The target is a bacterial cupin type-1 domain-containing protein.

Target sequence: MQRIHIDDAEGTLFPAGRRTRVLVGKDSPLQAKGFVMGRVRIFPGGSIPPHEHFNEEIYHILSGSGEMEAGNETETVRAGDTVYLDPNIPHTLRNTGGSDMEILFVYSPAGVVEHWQEELEGKR

Starting nanobody, numbered sequentially along its chain: EVQLVESGGGLVQAGGSLRLSCVASGITLSDYFLAWYRQPPGNERDWVATIYLGSTYYADSVKGRFTVSRDNAKNTLYLQMNSLEPEDTATYYCWDYQYEIWGQGTLVTVSS

Predicted structure:
């Protein structure tokens, strides 16, 4: 059995005002063949900016509220909601609340999504 | 060494205005995500405003009264506070995402 506690995952701060922590995947002692799993803390006014990838994905909202856009659809999401994101659908999530928004994400297949590095380099 | 220094606080009567400044030393303030928070006496720190690129966002309690802005030439983040209310009494802090650091804050006291 391999284990990590989220307090031991430093994660990456992104320019759009969030911290992404991969718990299963790159830079974790936990590796899975089929998926990546992690947590995101989105600061008030922050976001996961518009992007797409071939991986199917879910976001599960642990706390806070925000605006979820996927394709041409926009919905308010709050704690307890789960959003399924089809492969290649453009999507973004913005924290519209006054406190940190916390989500859990899972995507498949495993691997590193290219938009993270693009954001760090200022290309997004 | 990296520091954020807030200033511009003080005692002001309700309906008054103040402009807070946050000056960075040892770093260049981010062109991306910057924020103001405040901590009322005896309470937790609350978000006030965010500036990200050209977009600004505000807590509902300050919307229409406060304006966040940035002057890159002076390496300074500003918070213009108008129509101040006693409920705005707090220590105000700036926050830069690059370093996850807080300054010592600047106290704003709004009297009725």

All structures and effects on binding described here are computed, and none has been tested experimentally.

## Design 1: positions 33 and 53

The first design combines F33→Y in CDR1 with L53→R in CDR2. F33 lies against the target's A16, G17, F43, G45 and G46, while L53 has no lasting contact. Predicted affinity is higher, and this becomes the working design.

Y33 keeps those contacts and adds hydrogen bonds to the target backbone at P15 and P44, the former from its own backbone. R53 bonds to the backbone of the target's terminal R124. Either change could account for the gain.

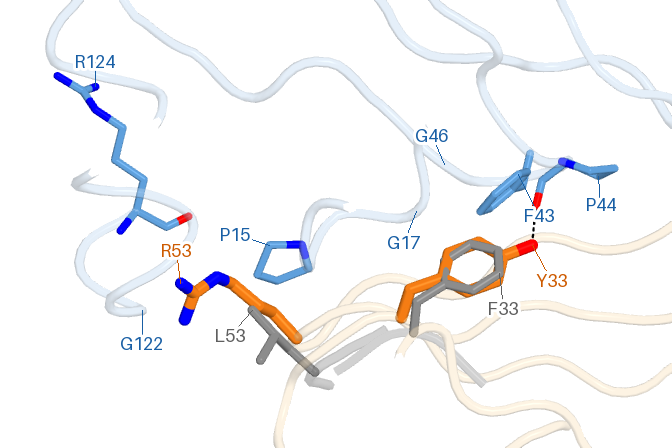
F33→Y and L53→R near target P15, F43, P44 and R124, with old side chains gray, new ones orange and target residues blue. In every panel, a dashed line is a polar contact in that particular model; a bond that most other predictions lack is treated as absent in the text.

## Design 2: positions 33, 53 and 57

Y33→G and R53→S remove both new side chains, while Y57→S replaces a CDR2 ring resting on target G45 and R94. Predicted affinity is essentially unchanged, and the working design stays.

The nanobody repositions. G33 loses contact, S53 grazes target P15, and S57 bonds to the backbone of G45. Binder T50 and W95 give up contacts, but Y32 gains target L13 and F14, and Y52 gains G17, which may compensate.

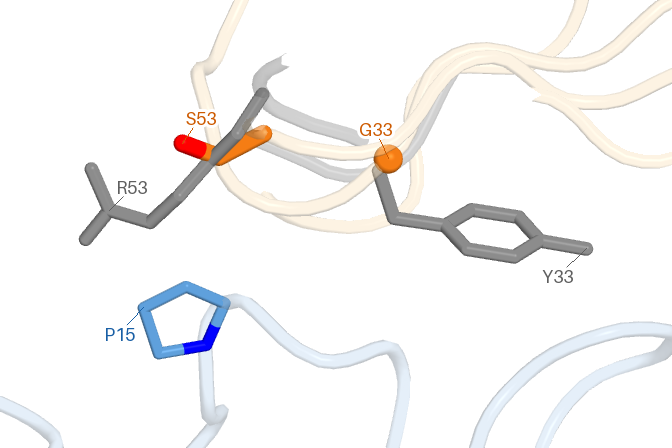
Y33→G and R53→S near target P15, with the old binder superimposed on the new pose.

## Design 3: positions 50 and 57

T50→D alters a CDR2 residue that bonds to the backbone of target P44 and touches G45. With it, Y57→L removes the ring beside G45 and R94. The pair is expected to hurt greatly.

No reliable binding arrangement emerges. Burying a carboxylate against backbone could be costly, although the lost ring may also matter.

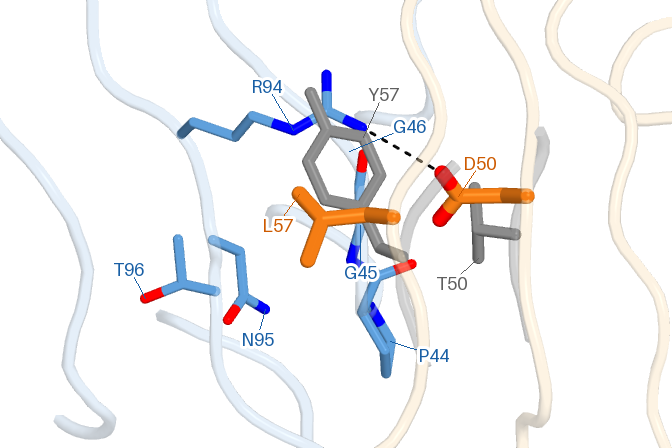
T50→D and Y57→L beside target P44, G45 and R94.

## Design 4: position 97

In CDR3, Y97→R replaces a ring lying against the target's L13, F14 and P15. This design is predicted to bind far worse.

The binder moves, leaving R97 without a stable partner. A flexible, charged side chain is probably a poor match for this nonpolar stretch.

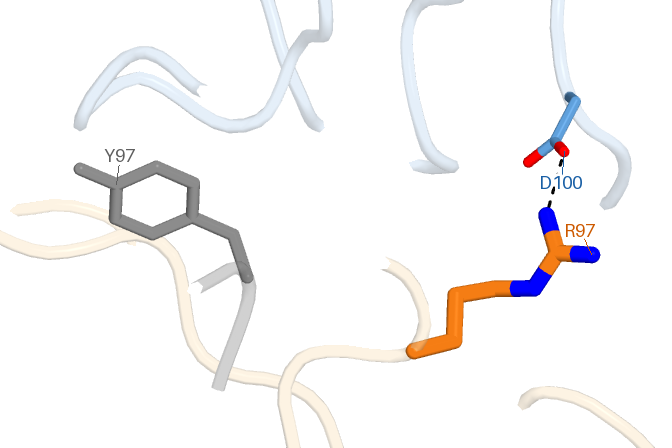
Y97→R near target D100, with the old binder superimposed on the new pose.

## Design 5: positions 52 and 97

Here Y97→R is paired with Y52→R in CDR2, replacing the rings on target L13–P15 and A16, respectively. The result is expected to be a much weaker binder.

Its placement is uncertain. R97 is already unfavorable alone, so little can be inferred about position 52.

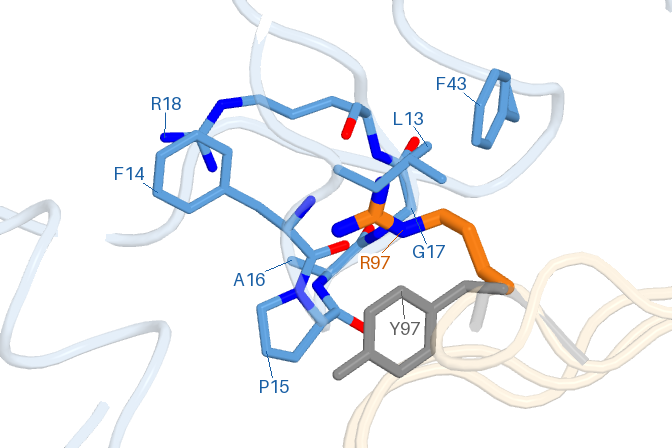
Y97→R beside target L13, F14 and P15, with the variant superimposed on the earlier pose.

## Design 6: positions 32 and 33

Y32→F removes the hydroxyl from a CDR1 residue touching target P15 and G122. Y33→K replaces the ring spanning the target's P15–G17 and F43–G46 segments. Predicted affinity falls sharply.

The model finds no dependable pose. Lysine is the likelier cause, since it puts a charge on a largely nonpolar surface, but the changes are not separated.

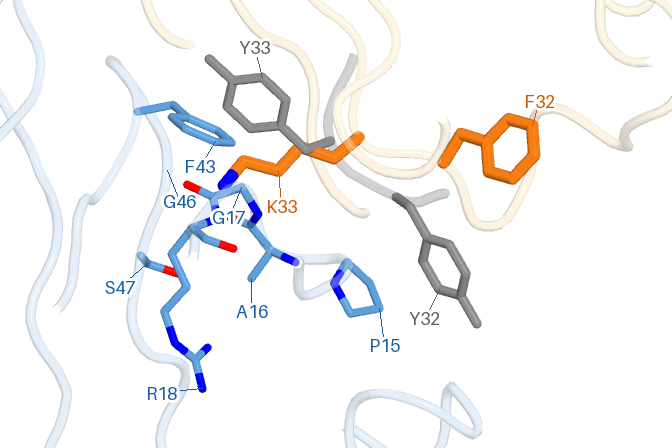
Y32→F and Y33→K near target P15, G17 and F43, with the variant superimposed on the earlier pose.

## Design 7: position 32

Y32→V puts a small, branched side chain in place of the ring touching target P15 and G122. The change is expected to help, and it enters the working design.

V32 retains P15 and loses G122. A compact nonpolar group evidently suffices against the proline, though the contacts do not explain the improvement.

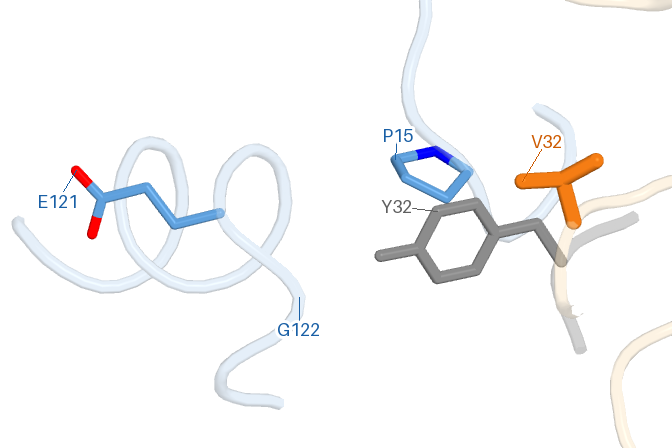
Y32→V near target P15, E121 and G122.

## Design 8: positions 33, 52 and 98

Y33→L and Y52→V replace the ring bridging target A16 and F43 and the ring on P15 and A16. In CDR3, Q98→F alters a residue that only brushes target L13. This combination is predicted to bind much worse.

No trustworthy complex results. Smaller aliphatic groups may cover the target's loops less well than tyrosines, although F98 could contribute.

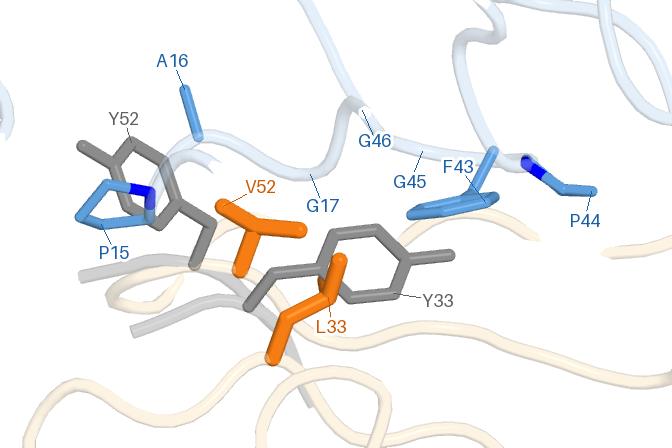
Y33→L and Y52→V beside target P15, A16 and F43–G46.

## Design 9: positions 50 and 95

T50→I removes the hydroxyl from the residue bonded to the backbone of target P44, and W95→F shrinks a CDR3 ring on target F43. Predicted affinity is far lower.

In a shifted pose, F95 still meets F43, but I50 loses contact. Binder Y33 leaves target A16 and F43 and moves toward L13. The threonine's hydrogen bond may help hold the interface in register.

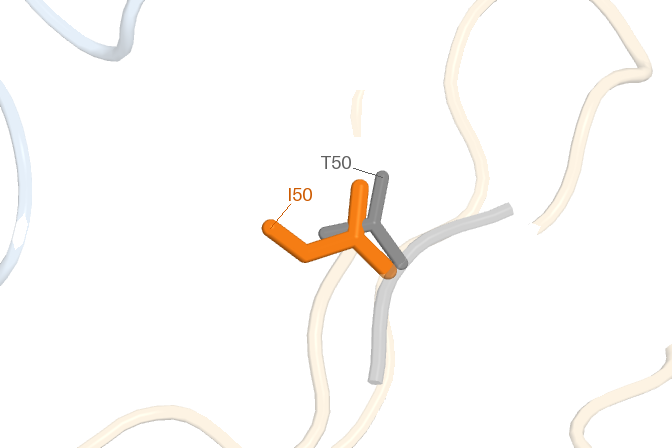
T50→I, with the old binder superimposed on the new pose and no target residue close enough to draw.

## Design 10: positions 50 and 95

T50→M and W95→M place flexible, nonpolar chains at the same sites, facing target P44–G45 and F43, respectively. Together they are expected to hurt severely.

The binding mode is unresolved. Methionine supplies neither a hydroxyl nor a flat ring, and either loss could be responsible.

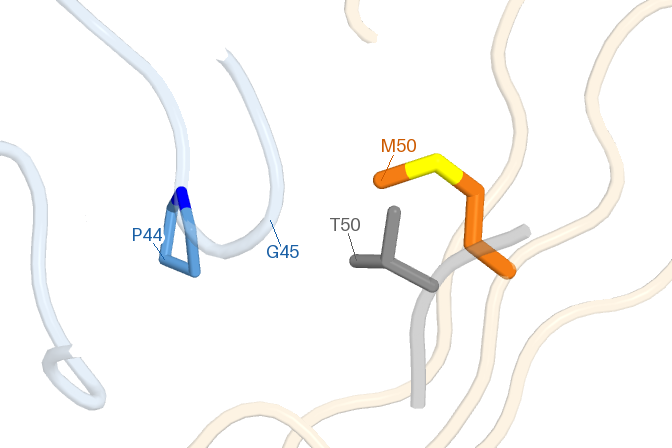
T50→M beside target P44 and G45.

## Design 11: position 52

Y52→W enlarges the ring lying on target P15 and A16. The design is expected to be a far weaker binder.

It cannot be placed with confidence. Aromatic character alone seems insufficient, perhaps because the broader indole fits poorly against this loop.

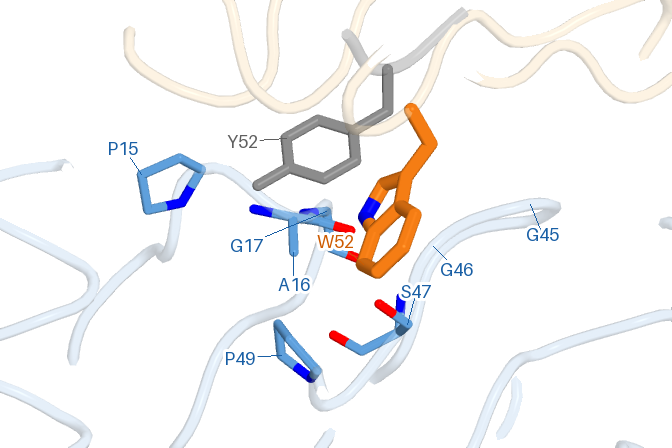
Y52→W near target P15, A16 and G45–S47, with the variant superimposed on the earlier pose.

## Design 12: positions 33, 53 and 97

Y33→L, R53→G and Y97→S replace the ring between the target's loops, the arginine bonded to target R124, and the ring on L13–P15. Predicted affinity drops steeply.

No convincing pose remains. The combined loss of packing and hydrogen bonding is a plausible cause, with no single change identifiable as decisive.

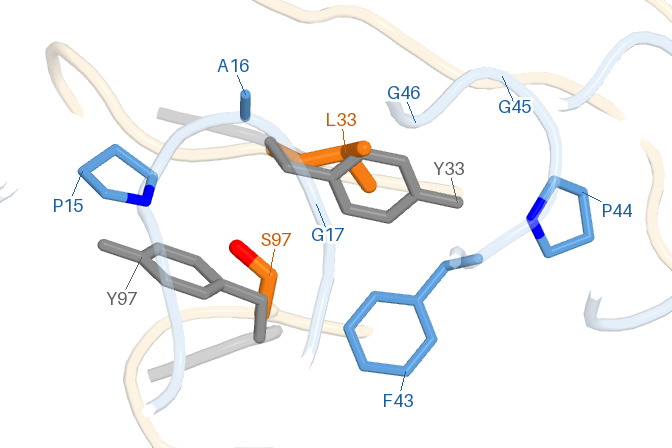
Y33→L and Y97→S near target P15, G17 and F43, with the variant superimposed on the earlier pose.

## Design 13: position 33

Y33→N substitutes a short amide for the ring that covers target A16, G17 and F43 and bonds to the P44 backbone. It is predicted to bind far worse.

The complex is poorly defined. Asparagine can form hydrogen bonds but probably lacks the reach and surface this pose needs. Glycine's tolerance in design 2 came with other changes and a different pose.

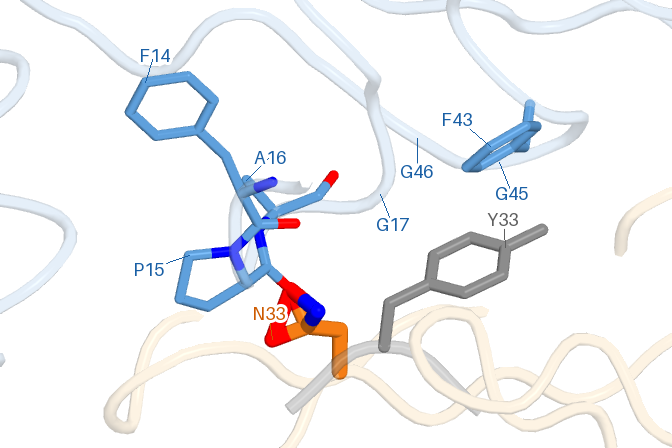
Y33→N among target P15, A16, G17 and F43.

## Design 14: position 97

Y97→L exchanges the ring on target L13, F14 and P15 for a smaller hydrophobic group. The change is expected to hurt, so the working design keeps tyrosine.

L97 holds L13 and gains G17 and F43, but releases F14 and P15. Its nonpolar character may explain the milder penalty than with arginine, while leaving F14 uncovered may explain the cost.

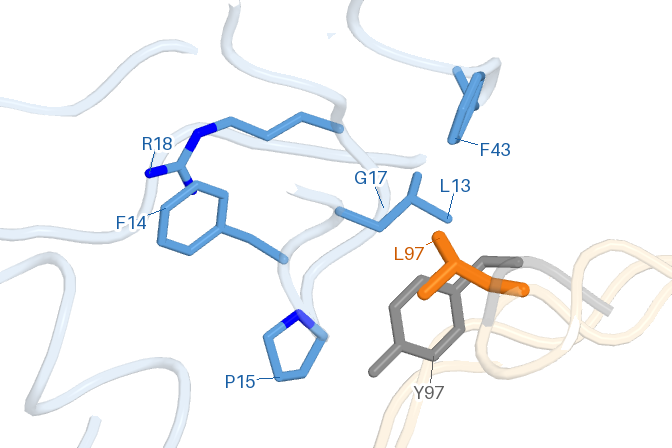
Y97→L among target L13, F14, P15, G17 and F43.

## Design 15: positions 97 and 100

Y97→T shortens the side chain on target L13–P15. Also in CDR3, E100→S replaces a glutamate that touches target L13 and forms a salt bridge with R19. Predicted affinity is much lower.

The model settles on no clear orientation. Small polar residues would be expected to sacrifice both the hydrophobic packing and the charge pair.

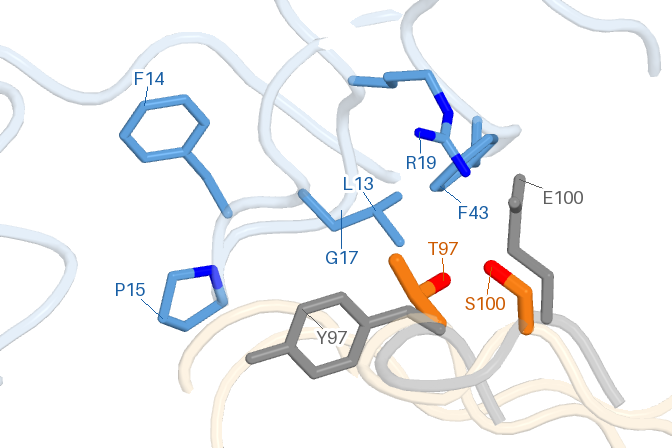
Y97→T and E100→S near target L13, F14 and R19, with the variant superimposed on the earlier pose.

## Design 16: position 52

Y52→R, now made alone, replaces the ring on target P15 and A16. This design is expected to be a considerably weaker binder.

No reliable pose is found. Taken with the tryptophan result, this suggests that both the size and the neutral ring of tyrosine suit the site.

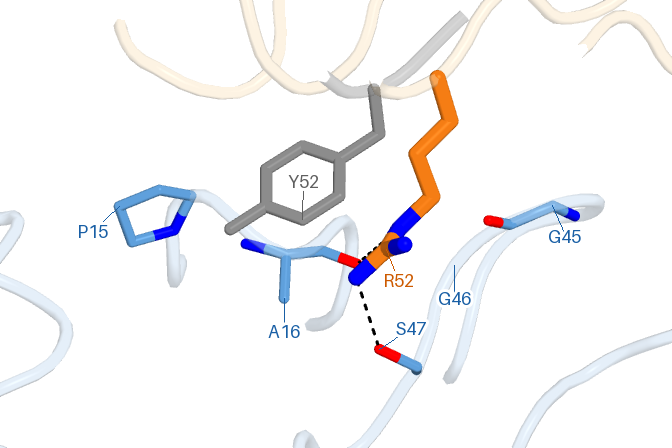
Y52→R near target P15, A16 and G45–S47.

## Design 17: position 53

R53→K preserves the positive charge of the residue bonded to the backbone of target R124. The design is predicted to bind much worse.

Its position on the target is uncertain. Lysine may fail to reproduce arginine's hydrogen bond, but that hardly explains so large a loss, since leucine and serine occupy this site in designs that do dock.

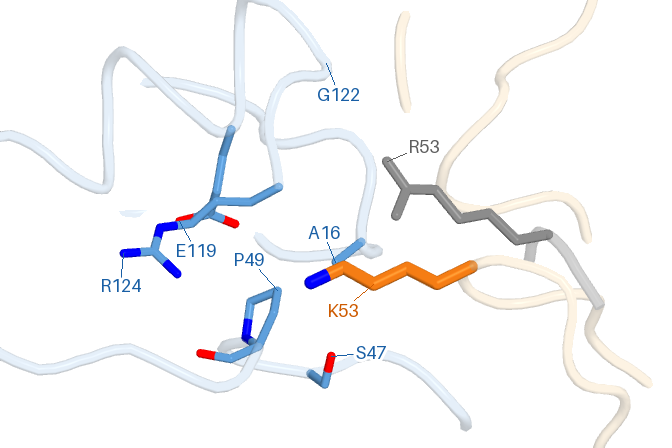
R53→K near target E119, G122 and R124, with the variant superimposed on the earlier pose.

## Design 18: positions 32, 97 and 98

V32→Y restores tyrosine beside target P15, Y97→L replaces the ring on L13–P15, and Q98→R alters the residue grazing L13. Predicted affinity is higher, and all three changes enter the working design.

Y32 now covers target F14 as well as P15, while L97 meets L13, G17 and F43. R98 has no persistent contact, and binder Y57 gains a hydrogen bond to target R94. Leucine alone is unfavorable in design 14, so Y32 may be taking over the surface that Y97 vacates. An indirect contribution from R98 cannot be excluded.

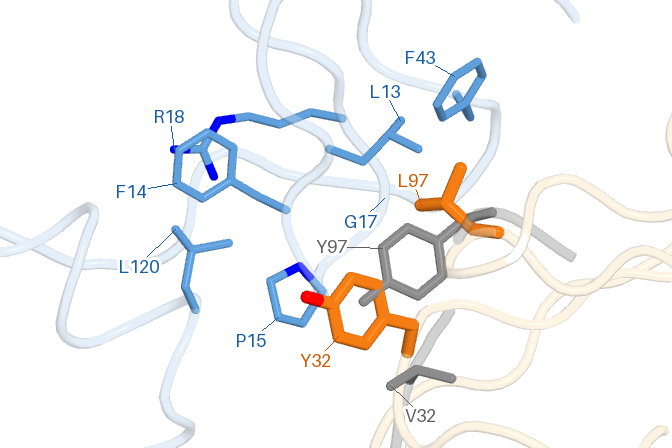
V32→Y and Y97→L near target L13, F14, P15, G17 and F43.

## What the target favors

Design 18 is the best overall, carrying F33→Y, L53→R, Y97→L and Q98→R. It is predicted to bind far better than the starting nanobody, with a confidently modelled interface.

Final sequence: EVQLVESGGGLVQAGGSLRLSCVASGITLSDYYLAWYRQPPGNERDWVATIYRGSTYYADSVKGRFTVSRDNAKNTLYLQMNSLEPEDTATYYCWDLRYEIWGQGTLVTVSS

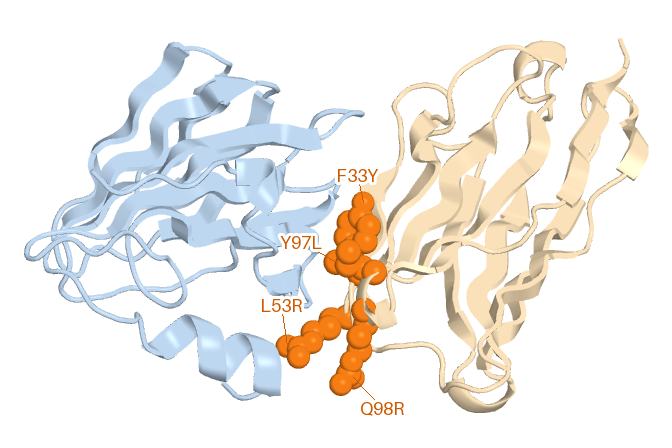
The final complex, with the target pale blue, the binder pale orange and side chains that differ from the start as orange spheres.

The predictions favor a binder that covers the target's L13–G17 and F43–G46 segments with neutral, largely aromatic side chains. Binder Y33 bridges the two, and Y52 fits against P15 and A16. Positions 32 and 97 are best chosen together: valine is preferred at 32 beside Y97, whereas Y32 accompanies L97 in the best design. Either pairing keeps a ring on target F14.

Around this core, the favored design retains W47 against target P44 and G98, T50 bonded to the P44 backbone, Y57 on R94, and E100 paired with R19. Their individual contributions are not isolated, and neither is that of binder W95, replaced only alongside T50. Arginine is strongly preferred to lysine at 53, although it is not among the final design's main contacts.

The predictions argue against arginine at 52 or 97, tryptophan at 52 and asparagine at 33. They also disfavor the combinations that replace T50 or put small polar residues at 97, where the target presents a hydrophobic surface.